User: The target is bacterial 2,3,4,5-tetrahydropyridine-2,6-dicarboxylate N-acetyltransferase: MILNYKEFYPEIHTKAWIAPSADVIGRVKLAEDVSVWFGCVIRADVNEVIIGKNSNIQDLSCIHTDKDSKTIIGENVTVGHKVILHGCKIEDNCLIGMGATILDNAVIGEGSIVGANSLVTYGKVFPPKSLIMGSPAKVVRELSDDEVKGLKEHALHYVEYKNDYKYI

The starting minibinder is: MDRSLWAGGTIAVAAGDTSNDDLMAMVREVEQAIKDTGNEEAHRIVKGKREEAEAASPEDKRDAIMDFANAVYDVLQS

Backbone model:
């Protein structure tokens, strides 16, 4: 369901797609070709959630904010199944592995991977091109240019994939 | 050599939504691509990591596959 919160209503680009079972509430901005998959909850009541173009939010993921921390997702970002994002910034071309949790004021630098089931704790700032894993998460190594290129390609594949659902 | 092949392996294992069987198929393809370069030292290193991943228990399989991906990264960065 797409719901307002007070006077705030979600701003959804015409080429974005929201699955029927997803809930999108309040101060949400979804750019071109964004996809929000089944059972997701994006609740932007106390602050904004901004999602850049071509990004995908996969099944059962939960996005909330803090009163002092927006959740900002850049362009070409893949957010895997059952991810929790709470008041963080995910820069362009990142992949967030399924089951990861990223907490307030954390910053994932562009072209990075957060591995499945990782916990990124409050205020952690990771540089660009990082392979980030663990609970608590740390940099395992830098990513190669080929790995970074693959992250954008992965997101663009999901743009085509959601079109199978959007345009039946 | 198609450098995107091993890049896909890192992404797939880190994402967490690819089966162990499909991940192992990718591992074997990557090892074969490295063998086909003729670099015997690089192949020996990654072959050892592929053998460890093949033998790993289901619960350890993904960590062993990530070790393989990191070994590929190391041999290709030199």
């Amino acid at each position: 369901m797409i719901l307002n919160y007070k006077e705030f209503y979600p701003e959804i680009h015409t080429k974005a797609w929201i699955a029927p079972s997803a809930d999108v509430i309040g101060r949400v901005k979804l750019a071109e070709d964004v996809s929000v998959w089944f059972g997701c909850v994006i609740r932007a009541d106390v602050n904004e959630v901004i999602i850049g173009k071509n990004s995908n939010i996969q099944d059962l993921s939960c996005i909330h904010t803090d009163k002092d921390s927006k959740t900002i997702i850049g362009e070409n970002v893949t957010v895997g199944h059952k991810v929790i994002l709470h008041g963080c910034k995910i820069e362009d071309n990142c992949l967030i592995g399924m089951g990861a949790t990223i907490l307030d004021n954390a910053v994932i630098g562009e072209g990075s991977i957060v591995g499945a089931n990782s916990l990124v704790t409050y205020g952690k700032v990771f540089p660009p091109k990082s392979l980030i894993m663990g609970s608590p998460a740390k940099v395992v190594r830098e990513l190669s240019d080929d790995e970074v290129k693959g992250l954008k390609e992965h997101a663009l594949h999901y743009v085509e994939y959601k079109n199978d659902y959007k345009y039946i | 050599m198609d450098r995107s092949l091993w890049a896909g392996g890192t992404i797939a294992v880190a994402a967490g939504d690819t089966s162990n069987d499909d991940l192992m198929a990718m591992v074997r393809e990557v090892e074969q691509a490295i063998k086909d370069t003729g670099n015997e030292e690089a192949h020996r290193i990654v072959k050892g990591k592929r053998e460890e991943a093949e033998a790993a228990s289901p619960e350890d399989k993904r960590d062993a596959i990530m070790d393989f991906a990191n070994a590929v990264y190391d041999v290709l960065q030199s």

Expert: All structures and binding effects here are computed, so they are plausible estimates rather than measurements.

User: What does Gly8Arg + His43Tyr do to the binder? Neither original residue holds a target contact.

Expert: The predicted effect is positive, and this candidate becomes the incumbent. Neither new residue engages the target, so contacts don't explain the gain. Replacing flexible glycine may steady helix 1.

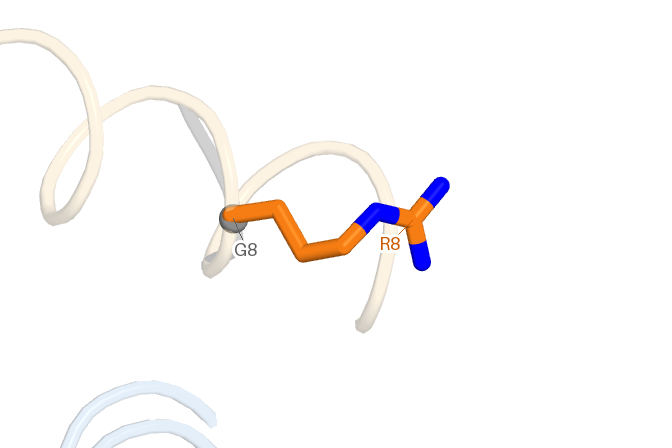
Gly8Arg, with old side chains gray, new ones orange and target residues blue, though none is near enough here. The close-ups each come from a single predicted structure, whose polar contacts are dashed; the discussion ignores those that don't recur across predictions.

User: And Arg3Tyr + Thr10Arg + Met66Tyr + Asn70Glu? Arg3 forms a salt bridge with target Asp146, Thr10 hydrogen-bonds to target Arg141 and Glu147, Met66 rests on target Met133, and Asn70 also bonds to Arg141.

Expert: It ranks far worse, with no reliable binding pose. Disturbing so many polar pairings together may be responsible.

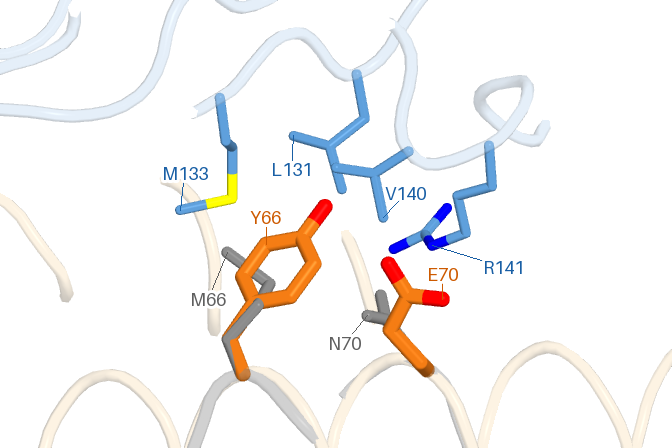
Met66Tyr + Asn70Glu, overlaid on the incumbent's pose near target Met133 and Arg141.

User: What about Ile11Ser + Ala14Asn + Ala15Thr + Asn70Met? Ile11 lies against target Gly150 and Leu151. The alanines make backbone hydrogen bonds to target Ala116 and Met98 respectively, and Ala15 also touches target Leu95.

Expert: This is expected to be a much weaker binder, and its placement is uncertain. Serine probably sacrifices hydrophobic packing, while methionine is ill suited to Asn70's hydrogen bond.

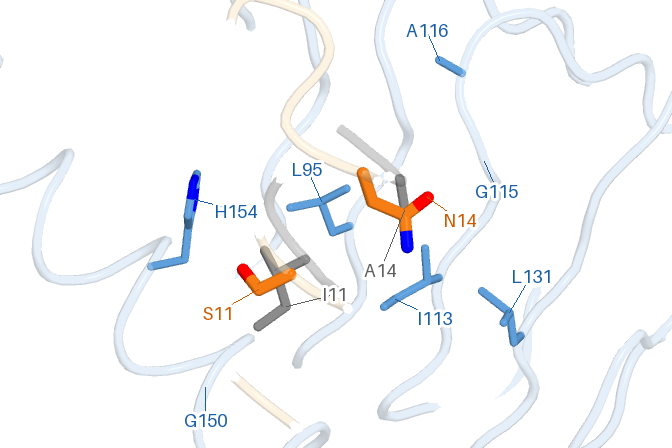
Ala14Asn + Ile11Ser, overlaid on the incumbent's pose near target Ala116 and Gly150.

User: How does Ala14Gly + Asp17Leu + Asn70Ser fare? Besides those two hydrogen-bonding positions, it changes loop residue Asp17, which grazes target Gln58, His81 and Met98.

Expert: The predicted effect is strongly negative, leaving no clear pose. Glycine may loosen the end of helix 1, and serine may fall short of target Arg141.

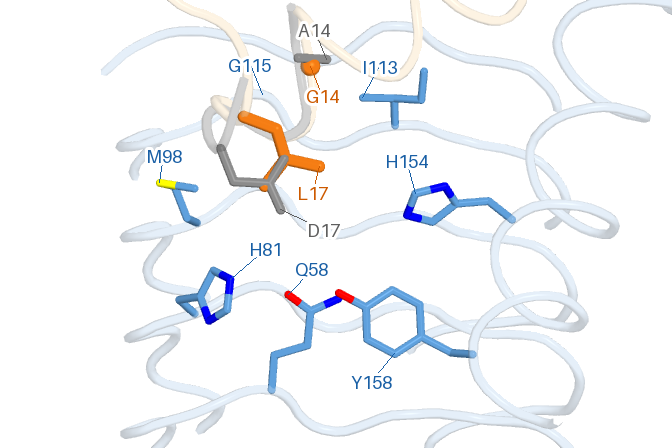
Ala14Gly + Asp17Leu near target Gln58, His81 and Met98.

User: And Thr10Tyr + Ala14Tyr + Asp17Leu + Tyr73Trp? Tyr73, on helix 4, lies along target Arg141, Glu142 and Ser144, hydrogen-bonding to Glu142's backbone.

Expert: It ranks far worse and cannot be placed confidently. The larger aromatic side chains may crowd the interface.

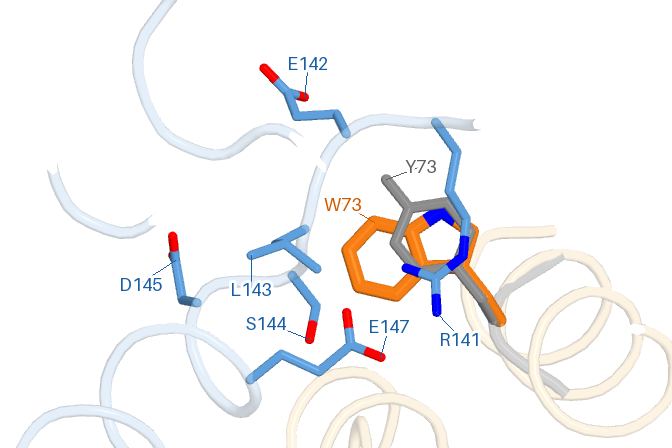
Tyr73Trp, overlaid on the incumbent's pose near target Arg141, Glu142 and Ser144.

User: What about Trp6Thr + Gly16Tyr? Trp6 brushes target Arg141 and Glu147, and Gly16 skims target Met98 and Ala116.

Expert: The pair is predicted to weaken binding greatly, with no dependable pose. Such light contacts explain little, but the loop may need glycine's small size or backbone freedom.

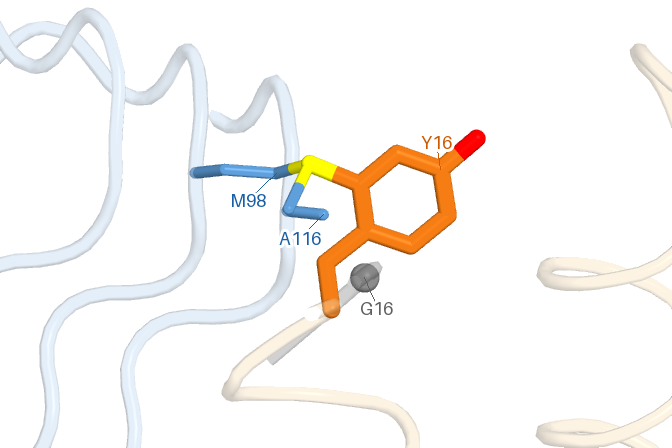
Gly16Tyr beside target Met98 and Ala116.

User: And Ile11Glu + Ala14Thr + Tyr73Phe, at the contacts with target Leu151, Ala116 and Glu142?

Expert: A much weaker binder is expected, its pose unresolved. Glutamate would put charge against a nonpolar patch, branched threonine may strain the helix, and phenylalanine lacks tyrosine's hydroxyl.

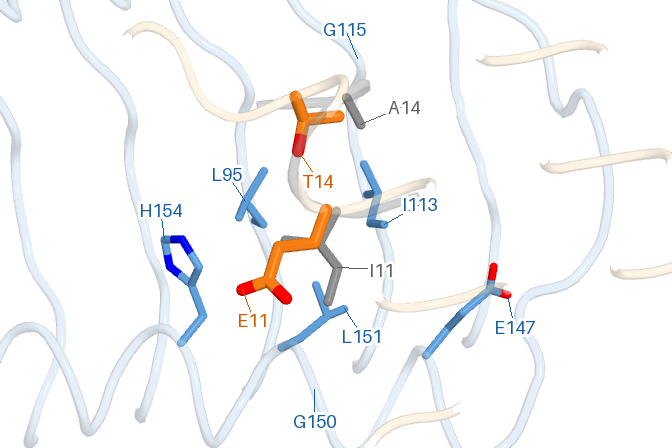
Ala14Thr + Ile11Glu, overlaid on the incumbent's pose near target Gly150 and Leu151.

User: How about Ala7Thr + Ile11Val + Asp17Thr + Tyr73Asn? Ala7 sits against target Asp146 and Glu147, a helical turn from Ile11.

Expert: This ranks far worse too, without a trustworthy pose. Threonine may fit poorly at position 7, while the smaller residues at 11 and 73 probably give up packing.

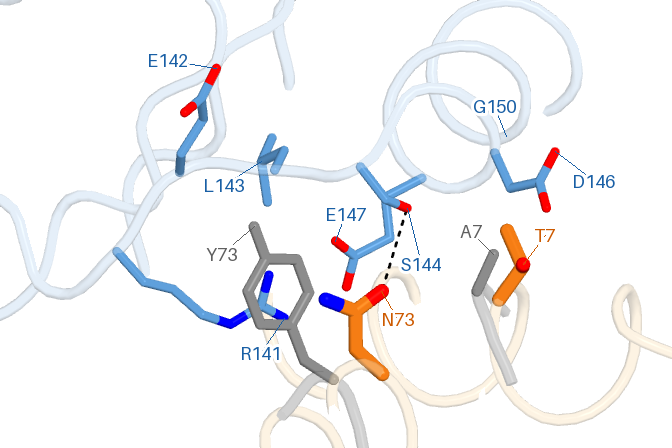
Tyr73Asn + Ala7Thr near target Arg141, Asp146 and Glu147.

User: And Ser57Pro + Pro58Glu + Asn70Phe? Only Asn70 has a steady partner, target Arg141.

Expert: The predicted effect is strongly negative, and the placement is unclear. Phenylalanine cannot keep that hydrogen bond, though moving the proline could also disturb the start of helix 4.

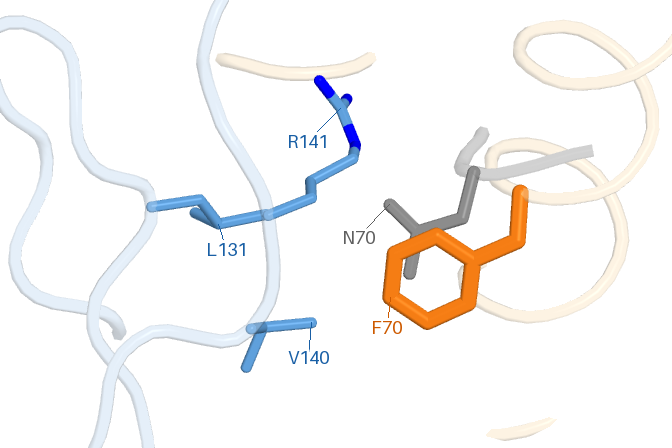
Asn70Phe near target Leu131, Val140 and Arg141.

User: How does Gly16Phe + Asp17His + Met66Lys + Gln77Thr do? Gly16 and Asp17 lightly touch the patch around target Met98, Met66 rests on target Met133, and Gln77 has no lasting contact.

Expert: This candidate is predicted to weaken binding sharply, and no convincing pose emerges. Phenylalanine may crowd the loop, as tyrosine may at the same position, and charged lysine probably suits nonpolar target Met133 poorly.

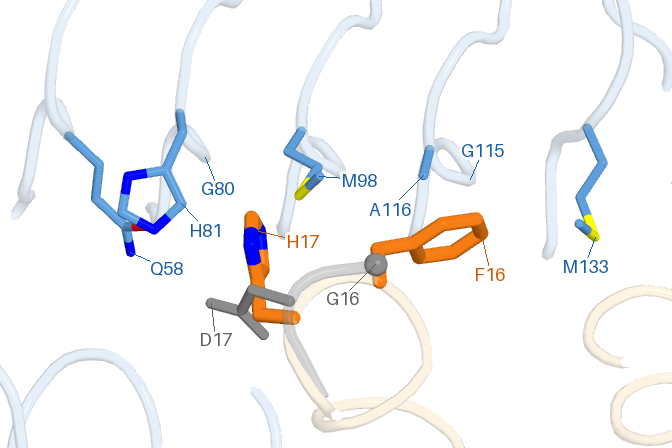
Gly16Phe + Asp17His, overlaid on the incumbent's pose near target His81, Met98 and Ala116.

User: What about Gly9Leu + Thr10Val + Ala15Met + Tyr73His? Gly9 has no steady contact, Thr10 bonds to target Arg141 and Glu147, Ala15 meets target Leu95 and Met98, and Tyr73 bonds to target Glu142.

Expert: This is expected to be a stronger binder, and all four changes enter the incumbent. Met15 keeps alanine's contacts and also reaches target Thr78. Val10 still touches target Glu147 and His73 target Arg141, but both positions lose their hydrogen bonds, and binder Ala7 leaves target Asp146. Methionine's nonpolar reach, perhaps with a helix stiffened by Leu9, may outweigh those losses.

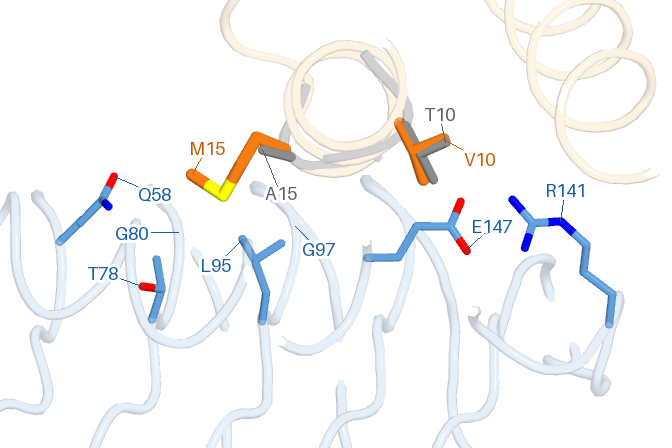
Ala15Met + Thr10Val near target Thr78, Leu95 and Glu147.

User: And Ile11Val + Met15Tyr + Asp17Gly + Met66Leu? Ile11 now contacts target Gly150, Leu151 and His154, Met15 covers target Thr78 and Leu95, Asp17 remains peripheral, and Met66 meets target Met133.

Expert: It ranks worse, so the incumbent stays. Tyr15 gains hydrogen bonds to target Gln58 and His81 but loses Thr78. Leu66 retains target Met133, while Val11 and Gly17 only graze the target. The new bonds may not repay the thinner packing.

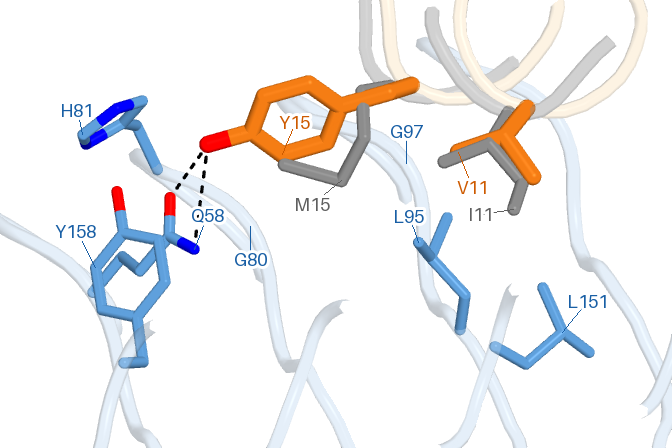
Met15Tyr + Ile11Val near target Gln58, His81 and Leu151.

User: How does Leu5Lys + Trp6Ser + Ala33Glu fare? Only Trp6 contacts the target, now resting on its Ser144 and Glu147.

Expert: These changes are predicted to strengthen binding and are carried forward. None of the new residues holds a target contact. Binder Ala7 regains target Asp146, while Ile11 loses target His154. The contacts offer no clear explanation, though a more polar surface may suit the binder.

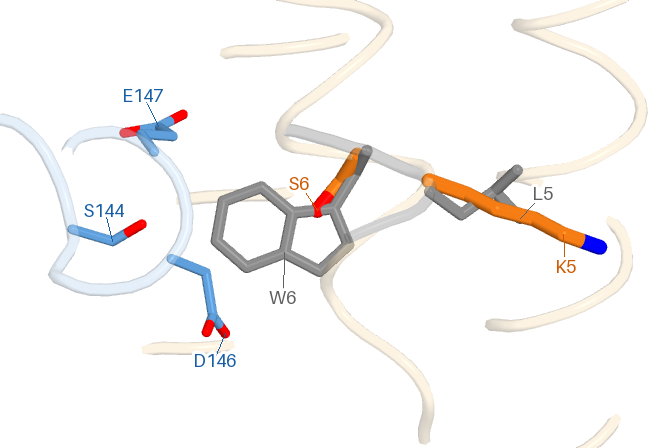
Trp6Ser + Leu5Lys near target Ser144, Asp146 and Glu147.

User: What about Ala7Arg + Ile11Leu + Asp17Glu? Ala7 meets target Asp146 and Glu147, Ile11 target Gly150 and Leu151, and Asp17 brushes target His81 and Met98.

Expert: It ranks far worse. Arg7 touches the same acidic pair without a salt bridge, Leu11 shifts to target Leu95 and His154, and Glu17 hydrogen-bonds to target His81. Binder Met66 gains target Leu131, but Val10 and His73 lose target Glu147 and Ser144 respectively. Arginine's bulk or leucine's different branching may unseat helix 1.

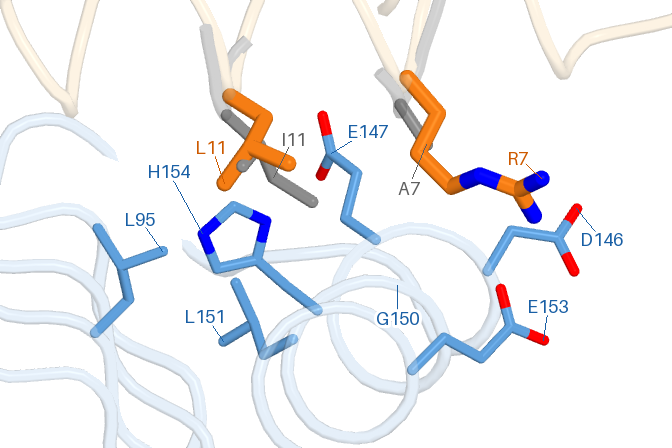
Ile11Leu + Ala7Arg near target Leu95, Asp146, Glu147 and His154.

User: And Gly48Glu + Gln77Glu? Neither original residue has a lasting target contact.

Expert: The predicted effect is about neutral, and the incumbent stays. Glu48 makes no steady contact and Glu77 only skims target Ser144, probably too little to matter.

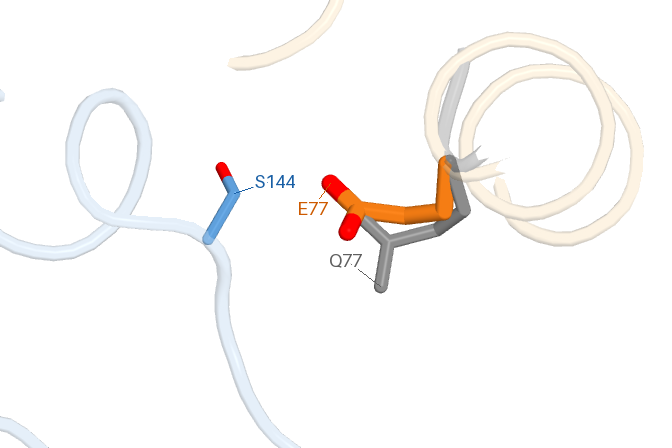
Gln77Glu beside target Ser144.

User: Which design ranks best overall, and what does this target want?

Expert: The incumbent, carrying Leu5Lys + Trp6Ser + Gly8Arg + Gly9Leu + Thr10Val + Ala15Met + Ala33Glu + His43Tyr + Tyr73His, ranks far better than the start and has a confidently predicted interface: MDRSKSARLVIAVAMGDTSNDDLMAMVREVEQEIKDTGNEEAYRIVKGKREEAEAASPEDKRDAIMDFANAVHDVLQS

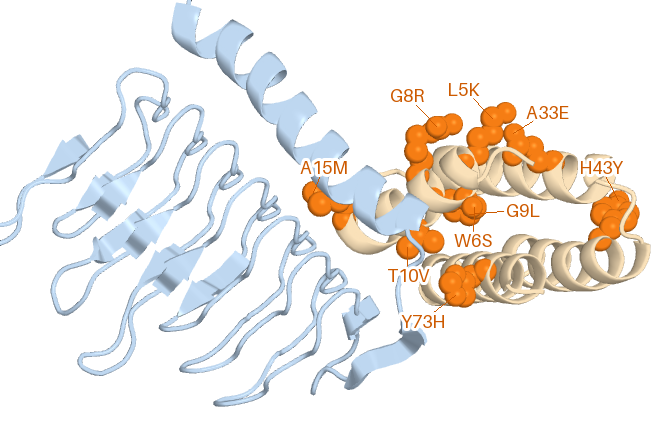
The final complex, with the target pale blue, the binder pale orange and changed side chains as orange spheres.

The predictions favor a mostly nonpolar face on helix 1: small Ala7 against target Asp146 and Glu147, flanked by Arg3 and Val10, then Ile11 on target Gly150 and Leu151. Flexible Met15 reaches target Thr78, Leu95 and His154. Ala14 and Met15 make backbone hydrogen bonds to target Ala116 and Met98, just before the loop's Gly16.

On helix 4, they favor hydrophobic Met66 against target Met133, with polar Asn70 and His73, both of which hydrogen-bond to target Arg141 in the final model.

They disfavor candidates that enlarge positions 7 or 16, or replace Ile11, Ala14, Asp17 or Asn70, and extra hydrogen bonds do not guarantee a better rank. Every change comes bundled with others, so each single-position preference remains an inference.